The target was the uncharacterized protein ycf35 from Pyropia yezoensis.

Target sequence: MSHFTKIQTTIQDLNLLKHALTDLGLIWQMNSSHIKVGENNQHKVDILIKQDNLSHIGFTWNDNRYHLVADLQLWEQPWSLEVFLDKLSQKYAYYSIIEETKKQGFEKMQQISQKDGSIKLIVQRWNY

Starting minibinder: MSKRKGRPPSLSTIPPILEIKIDPEDGKYYTKITIKGGVEDPEDKEEAERLVNLLKKKVSKITGRPVE

In silico complex, binder last:
Amino acid sequence: MSHFTKIQTTIQDLNLLKHALTDLGLIWQMNSSHIKVGENNQHKVDILIKQDNLSHIGFTWNDNRYHLVADLQLWEQPWSLEVFLDKLSQKYAYYSIIEETKKQGFEKMQQISQKDGSIKLIVQRWNY
Amino acid sequence: MSKRKGRPPSLSTIPPILEIKIDPEDGKYYTKITIKGGVEDPEDKEEAERLVNLLKKKVSKITGRPVE
Repeated sequence: MSHFTKIQTTIQDLNLLKHALTDLGLIWQMNSSHIKVGENNQHKVDILIKQDNLSHIGFTWNDNRYHLVADLQLWEQPWSLEVFLDKLSQKYAYYSIIEETKKQGFEKMQQISQKDGSIKLIVQRWNY
Repeated sequence: MSKRKGRPPSLSTIPPILEIKIDPEDGKYYTKITIKGGVEDPEDKEEAERLVNLLKKKVSKITGRPVE
């Protein structure tokens, strides 16, 4: 039997998930049907990431959050699963910060990538 | 000098209200996020601190780790 894995994440916002996946350089698509994960498993996913081996990666909404669905023996991404999830979490957190900053009335004026790998955001609130 | 209200900001002339630092962990594959704020005007300080505290809570939920 394949090594099917379903992993709970903390991700609850579809649009932020899309931004995070895009920022990681992943080509994703919306999906409304079951997809093949592993050789003989089909699973319902909301977001589909195709792999060349036809064992796709997906995200499915369950229990008030997104879950990653994949067969780890057929995982062909350039990062290990653990590294992938950490990078996804970083990008998701970044976009969550941007969204909340805007919601609180601040405007992003500049973003600077620093030499140590960090990001500096300069924001300002308009006083109307 | 023009007033802050109604003036488009200039990147070179306005001190940062908030500096958000998002650090990858060295070889550990988890995120360390540091959020700092700096303001020139005391009225802006309270608003910046409120935003920083809100962001720290939101990010801590996402990463499962405390935010400094």

All the structures and binding effects that follow were computed, not measured.

## Positions 17 and 61

In silico, changing the binder's isoleucine 17 to leucine and lysine 61 to histidine left affinity about the same. The pose shifted, with Leu17 meeting target Lys120 and His61 settling against target Thr10, but binder Pro9 lost target Trp126. The starting sequence remained the working design.

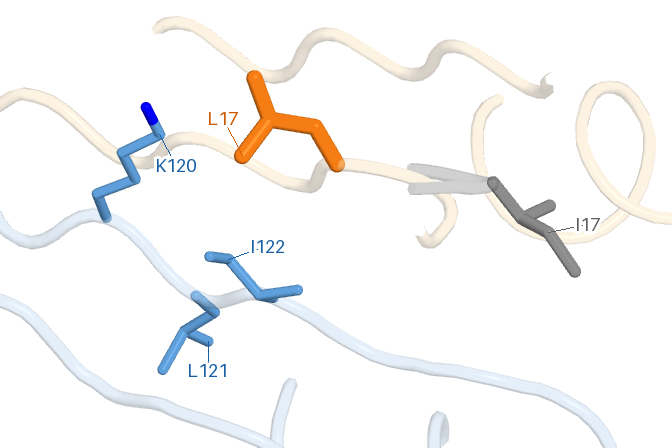
Isoleucine 17 to leucine is shown by target Lys120, Leu121 and Ile122, with the old side chain gray, the new one orange and target residues blue. Each close-up shows one of several predicted models, with close polar atoms joined by dashes; the discussion ignores those that don't recur across predictions.

## Position 12

For the serine 12 to leucine variant, predicted affinity stayed level. Serine had no steady partner, whereas leucine, in a shifted pose, reached target Phe106 and paired backbones with Val123. Binder Glu47 lost its salt bridge to target Arg125, perhaps cancelling the gain.

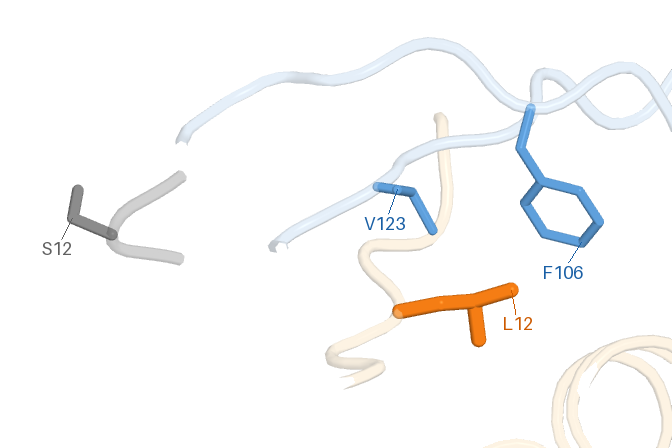
Serine 12 to leucine appears beside target Phe106 and Val123.

## Position 31

When threonine 31 to leucine was introduced, modelled binding improved slightly, and this became the working design. Hydrogen bonds to target Asp86 and Gln90 gave way to a faint contact with Ile97, while binder Ile17 gained target Ile122. That exchange did not clearly explain the benefit.

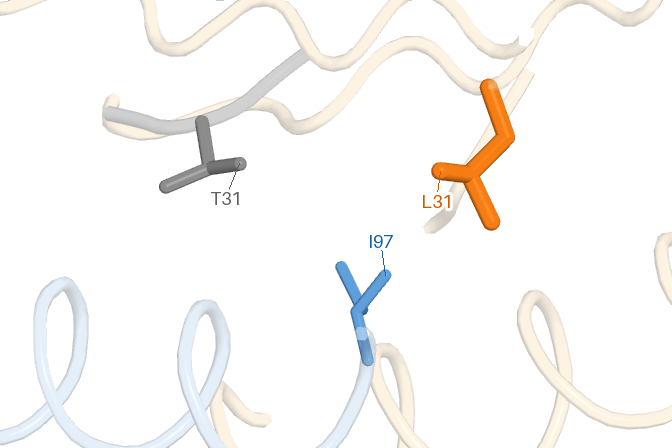
Threonine 31 to leucine is drawn with target Ile97.

## Positions 12, 16, 31 and 51

With serine 12 to leucine, proline 16 to alanine, leucine 31 back to threonine and leucine 51 to isoleucine, predicted binding was stronger, and this variant became the working design.

The pose shifted. In the binder's first strand, Leu12 kept a backbone bond to target Arg125 and added contacts with Phe106 and Asn127. Ala16 gave up proline's packing against target Phe106 and Val123 but paired backbones with Leu121. Proline lacks an amide hydrogen, so alanine may have suited strand pairing better. Thr31 only grazed target Asp86, and Ile51 kept target Gln104 and Phe106 but lost Thr101. No single mutation could take the credit.

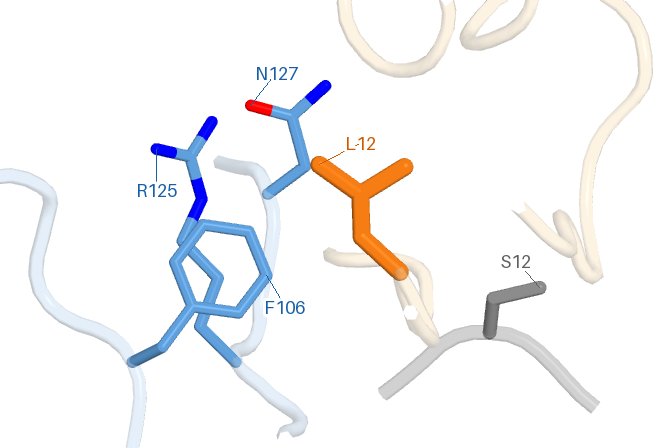
Serine 12 to leucine appears with target Phe106, Arg125 and Asn127.

## Positions 9, 11, 12 and 62

In silico, proline 9 to phenylalanine, leucine 11 to methionine, leucine 12 to tyrosine and isoleucine 62 to aspartate together left affinity essentially unaltered. The binder took a different pose, the first three positions lost steady contact, and Asp62 hydrogen-bonded to target Ser96. The contacts did not explain why so much change cost so little.

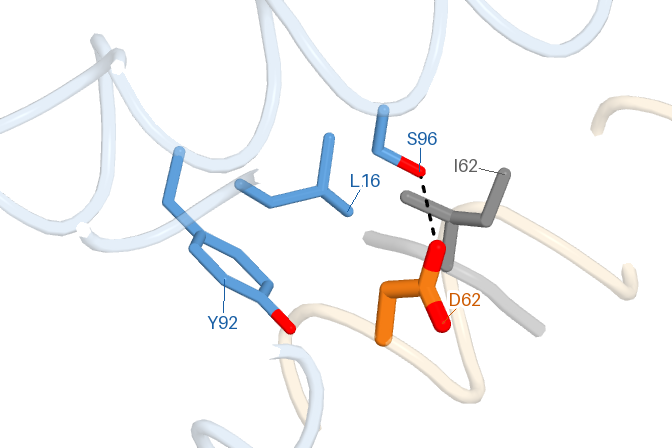
Isoleucine 62 to aspartate is shown with target Leu16, Tyr92 and Ser96.

## Positions 11 and 50

For leucine 11 to lysine with arginine 50 to glutamate, computed affinity stayed level. Lys11 still lay against target Gln124 and Trp126, plausibly using its long hydrocarbon stem. In the binder's helix, Glu50 gave up a hydrogen bond to target Gln104 but removed a positive charge near target Arg125, possibly an even trade.

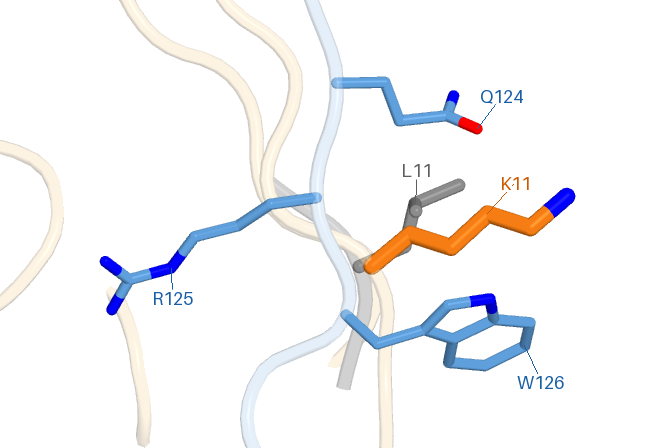
Leucine 11 to lysine appears beside target Gln124, Arg125 and Trp126.

## Positions 10, 11, 29 and 36

When serine 10 to alanine, leucine 11 to arginine, tyrosine 29 to asparagine and lysine 36 to arginine were introduced, predicted binding declined steeply. In a different pose, Ala10 lost the backbone pairing with target Asn127, Arg11 traded target Gln124 for a salt bridge to Glu107, and Asn29 left target Val83 for Leu85 and Asp86. Position 36 had no steady partner either way. Disturbed strand pairing may have contributed.

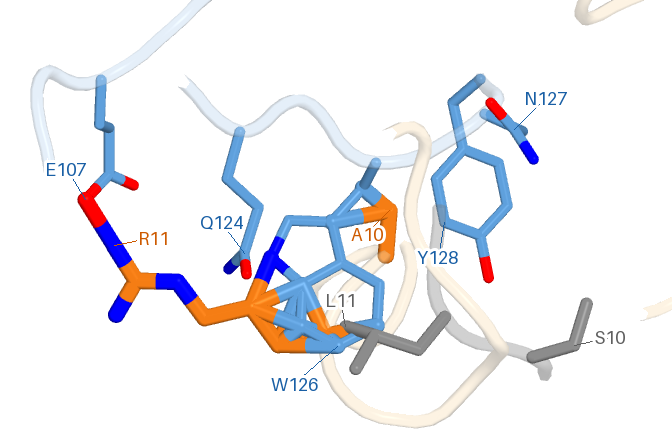
Leucine 11 to arginine and serine 10 to alanine are drawn with target Glu107, Gln124, Trp126, Asn127 and Tyr128.

## Positions 14, 18, 20 and 54

In the variant combining isoleucine 14 to methionine, leucine 18 to valine, isoleucine 20 to threonine and leucine 54 to lysine, modelled binding was probably weaker. Backbone pairing survived at 14 and 18, but Met14 lost target Phe106, and the shorter Val18 lost target Tyr94 and Ile97. Thr20 hydrogen-bonded to target Gln90, while Lys54 only brushed target Gln104. Thinner hydrophobic packing was a plausible cause.

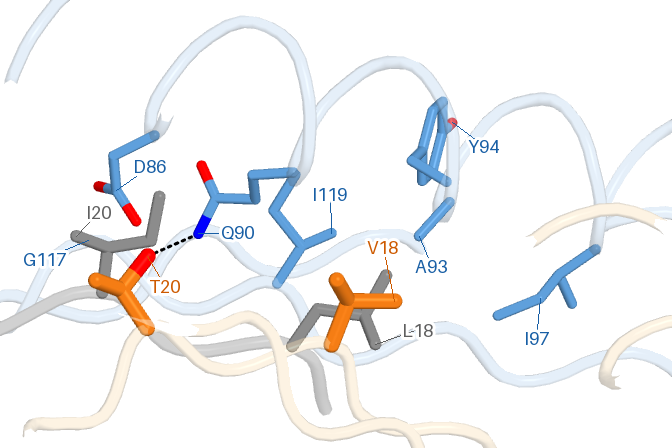
Leucine 18 to valine and isoleucine 20 to threonine appear with target Asp86, Gln90, Tyr94 and Ile97.

## Positions 44 and 62

In silico, aspartate 44 to glutamine with isoleucine 62 to histidine lowered affinity greatly. Gln44 kept the hydrogen bond to target Asn127, whereas His62 left target Thr10, Tyr92 and Ala93 for Ser96 and Glu100. That cast suspicion on histidine, although neither mutation was tested alone, and an earlier variant had lost the same contacts without penalty.

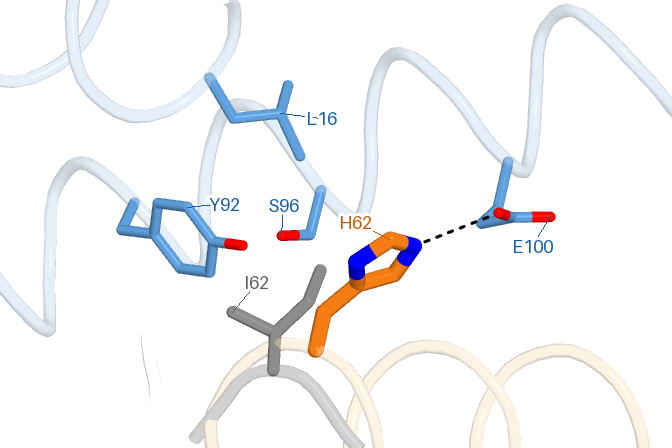
Isoleucine 62 to histidine is shown with target Tyr92, Ser96 and Glu100.

## Position 62

For the isoleucine 62 to leucine variant, predicted affinity stayed level. Leucine also met target Ser96 and Glu100, but it reached the target's hydrophobic Leu16 and made a backbone hydrogen bond with Tyr92. Isoleucine's exact contacts therefore seemed replaceable.

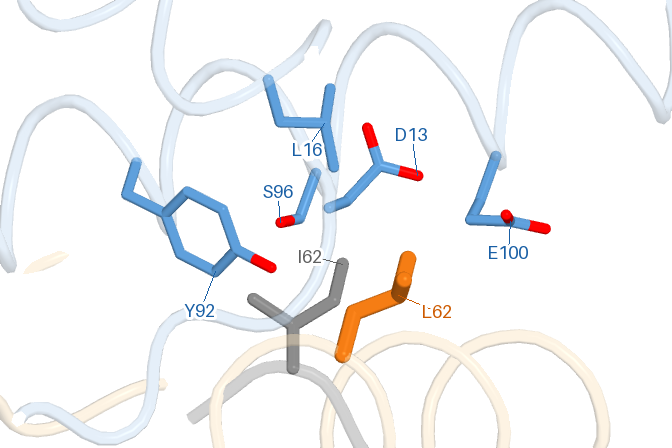
Isoleucine 62 to leucine appears among target Leu16, Tyr92, Ser96 and Glu100.

## Positions 12 and 16

When leucine 12 to serine and alanine 16 to proline restored two starting residues, computed binding declined. The pose shifted, Ser12 had no steady contact, and Pro16 lay against target Asn127 instead of pairing with Leu121. Binder Ser10 lost its backbone pairing too. Leu12 and Ala16, taken together, apparently helped keep the strand aligned.

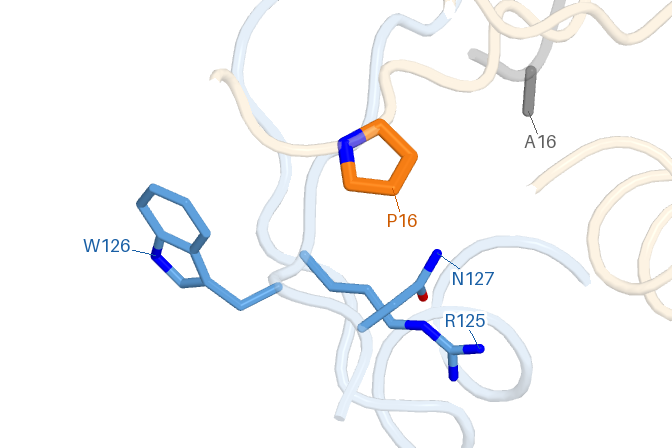
Alanine 16 to proline is drawn with target Arg125, Trp126 and Asn127.

## Positions 18 and 40

With leucine 18 to threonine and glutamate 40 to valine, predicted binding was about as strong as in the working design. Thr18 lost target Ile97 but gained Ala93, and kept both Tyr94 and the backbone pairing with Ile119, which may have sufficed. Position 40, in a binder loop, made no steady contact before or after.

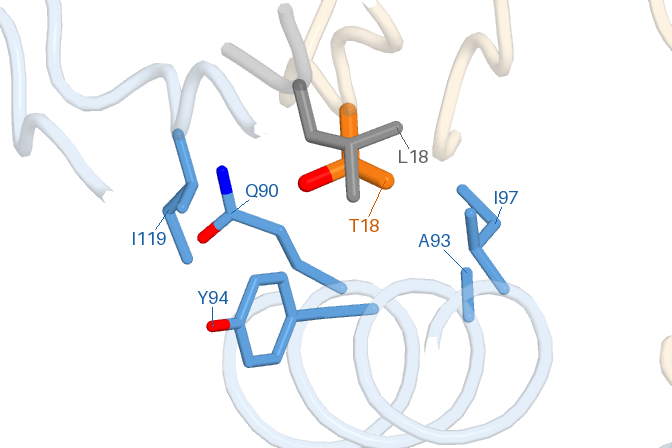
Leucine 18 to threonine appears with target Ala93, Tyr94, Ile97 and Ile119.

## Positions 9 and 20

In silico, proline 9 to valine with isoleucine 20 to threonine lowered affinity. Val9 left target Trp126 and Tyr128 and paired backbones with Arg125, previously the partner of binder Leu12, suggesting that the strand had slipped. The smaller, polar Thr20 lost isoleucine's contacts with target Lys87 and Gln90.

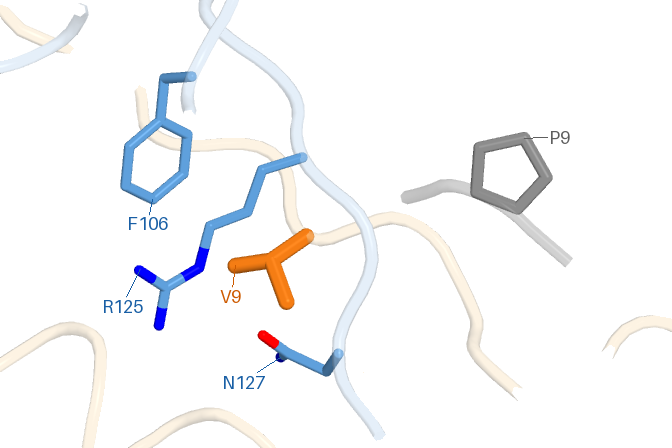
Proline 9 to valine is shown beside target Phe106, Arg125 and Asn127.

## Positions 16 and 19

For alanine 16 to valine with glutamate 19 to asparagine, modelled affinity stayed level. Val16 preserved the backbone bond to target Leu121, and Asn19 still rested against target Ser118. An available backbone amide seemed more important at 16 than a particularly small side chain.

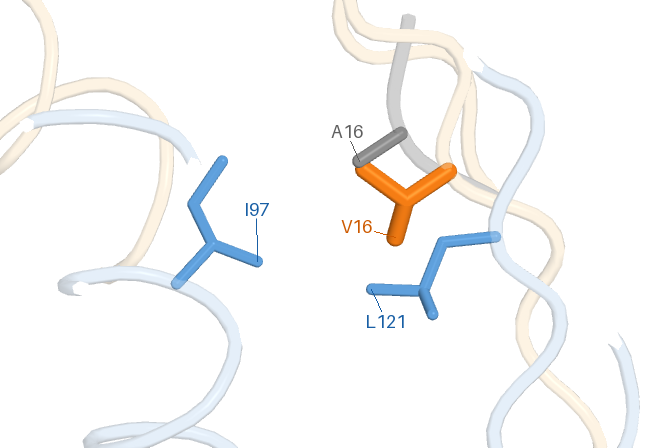
Alanine 16 to valine appears with target Ile97 and Leu121.

## Position 29

When tyrosine 29 to lysine was introduced, predicted binding probably declined. The tyrosine, in the binder's second strand, had rested on target Val83, while lysine merely grazed Asp86. A flexible, charged side chain may have suited that nonpolar spot less well, though other variants lost the contact without harm.

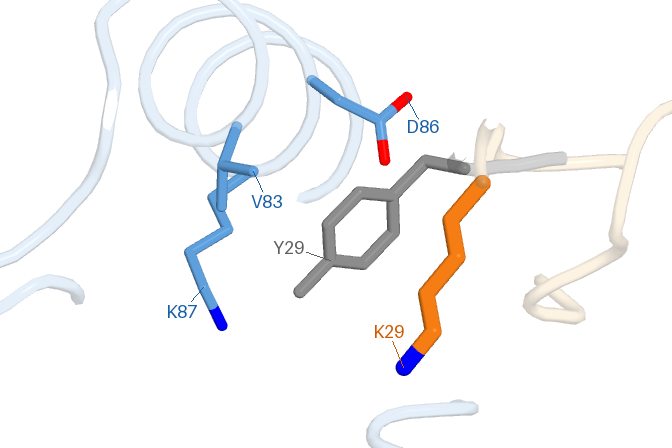
Tyrosine 29 to lysine is drawn with target Val83, Asp86 and Lys87.

## Positions 15 and 20

With proline 15 to threonine and isoleucine 20 to leucine, predicted binding was far stronger, and both mutations were kept. Thr15, like the proline, only skimmed the target. Leu20 retained target Gln90, exchanged Lys87 for Gly117 and added a backbone hydrogen bond with Ser118, while binder Thr31 gained hydrogen bonds to target Asp86. Removing proline may have regularized the strand as leucine secured its end, but their effects were not separated.

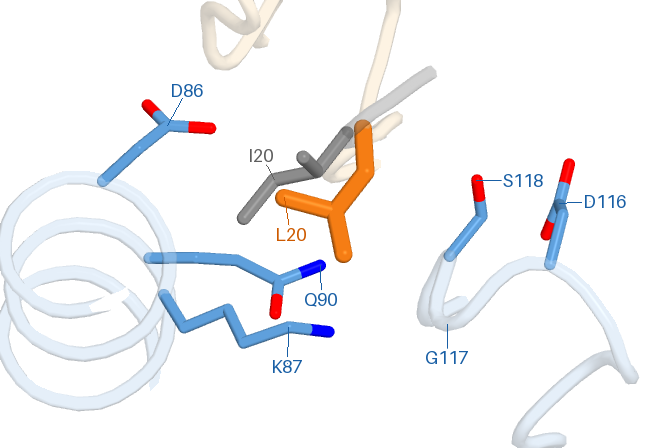
Isoleucine 20 to leucine appears with target Lys87, Gln90, Gly117 and Ser118.

## What the target wanted

That last variant was the best overall, with far better predicted binding than the start. It carried serine 12 to leucine, proline 15 to threonine, proline 16 to alanine, isoleucine 20 to leucine and leucine 51 to isoleucine.

Final sequence: MSKRKGRPPSLLTITAILELKIDPEDGKYYTKITIKGGVEDPEDKEEAERIVNLLKKKVSKITGRPVE

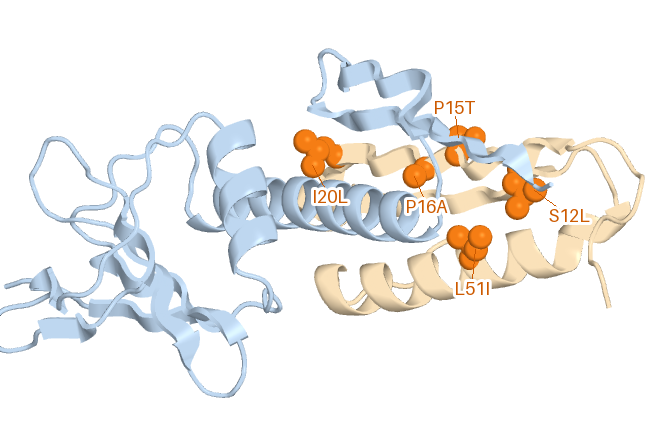
The final complex shows the target in pale blue, the binder in pale orange and side chains changed from the start as orange spheres.

The predictions favored a binder strand paired along target Ile119 to Asn127 through the backbones of positions 10, 12, 14, 16 and 18. Its preferred packing residues were nonpolar: Leu12 and Ile14 against target Phe106, alanine or valine at 16, Leu18 against target Tyr94 and Ile97, and Leu20 by target Gln90 and Gly117. Threonine was tolerated at 18.

Around that strand, they favored binder Pro9 against target Trp126 and Tyr128, an aromatic Tyr29 on target Val83, and a polar Thr31 bonding to target Asp86. The binder's helix supplied aliphatic side chains at 51, 54, 55, 59 and 62, with salt bridges from Glu47 to target Arg125 and from Lys58 to target Glu100.

The predictions argued against prolines at binder positions 15 and 16, changes that slid the strand out of alignment, and probably lysine at 29. Threonine at 20 and histidine at 62 also deserved caution, though both appeared only alongside other mutations.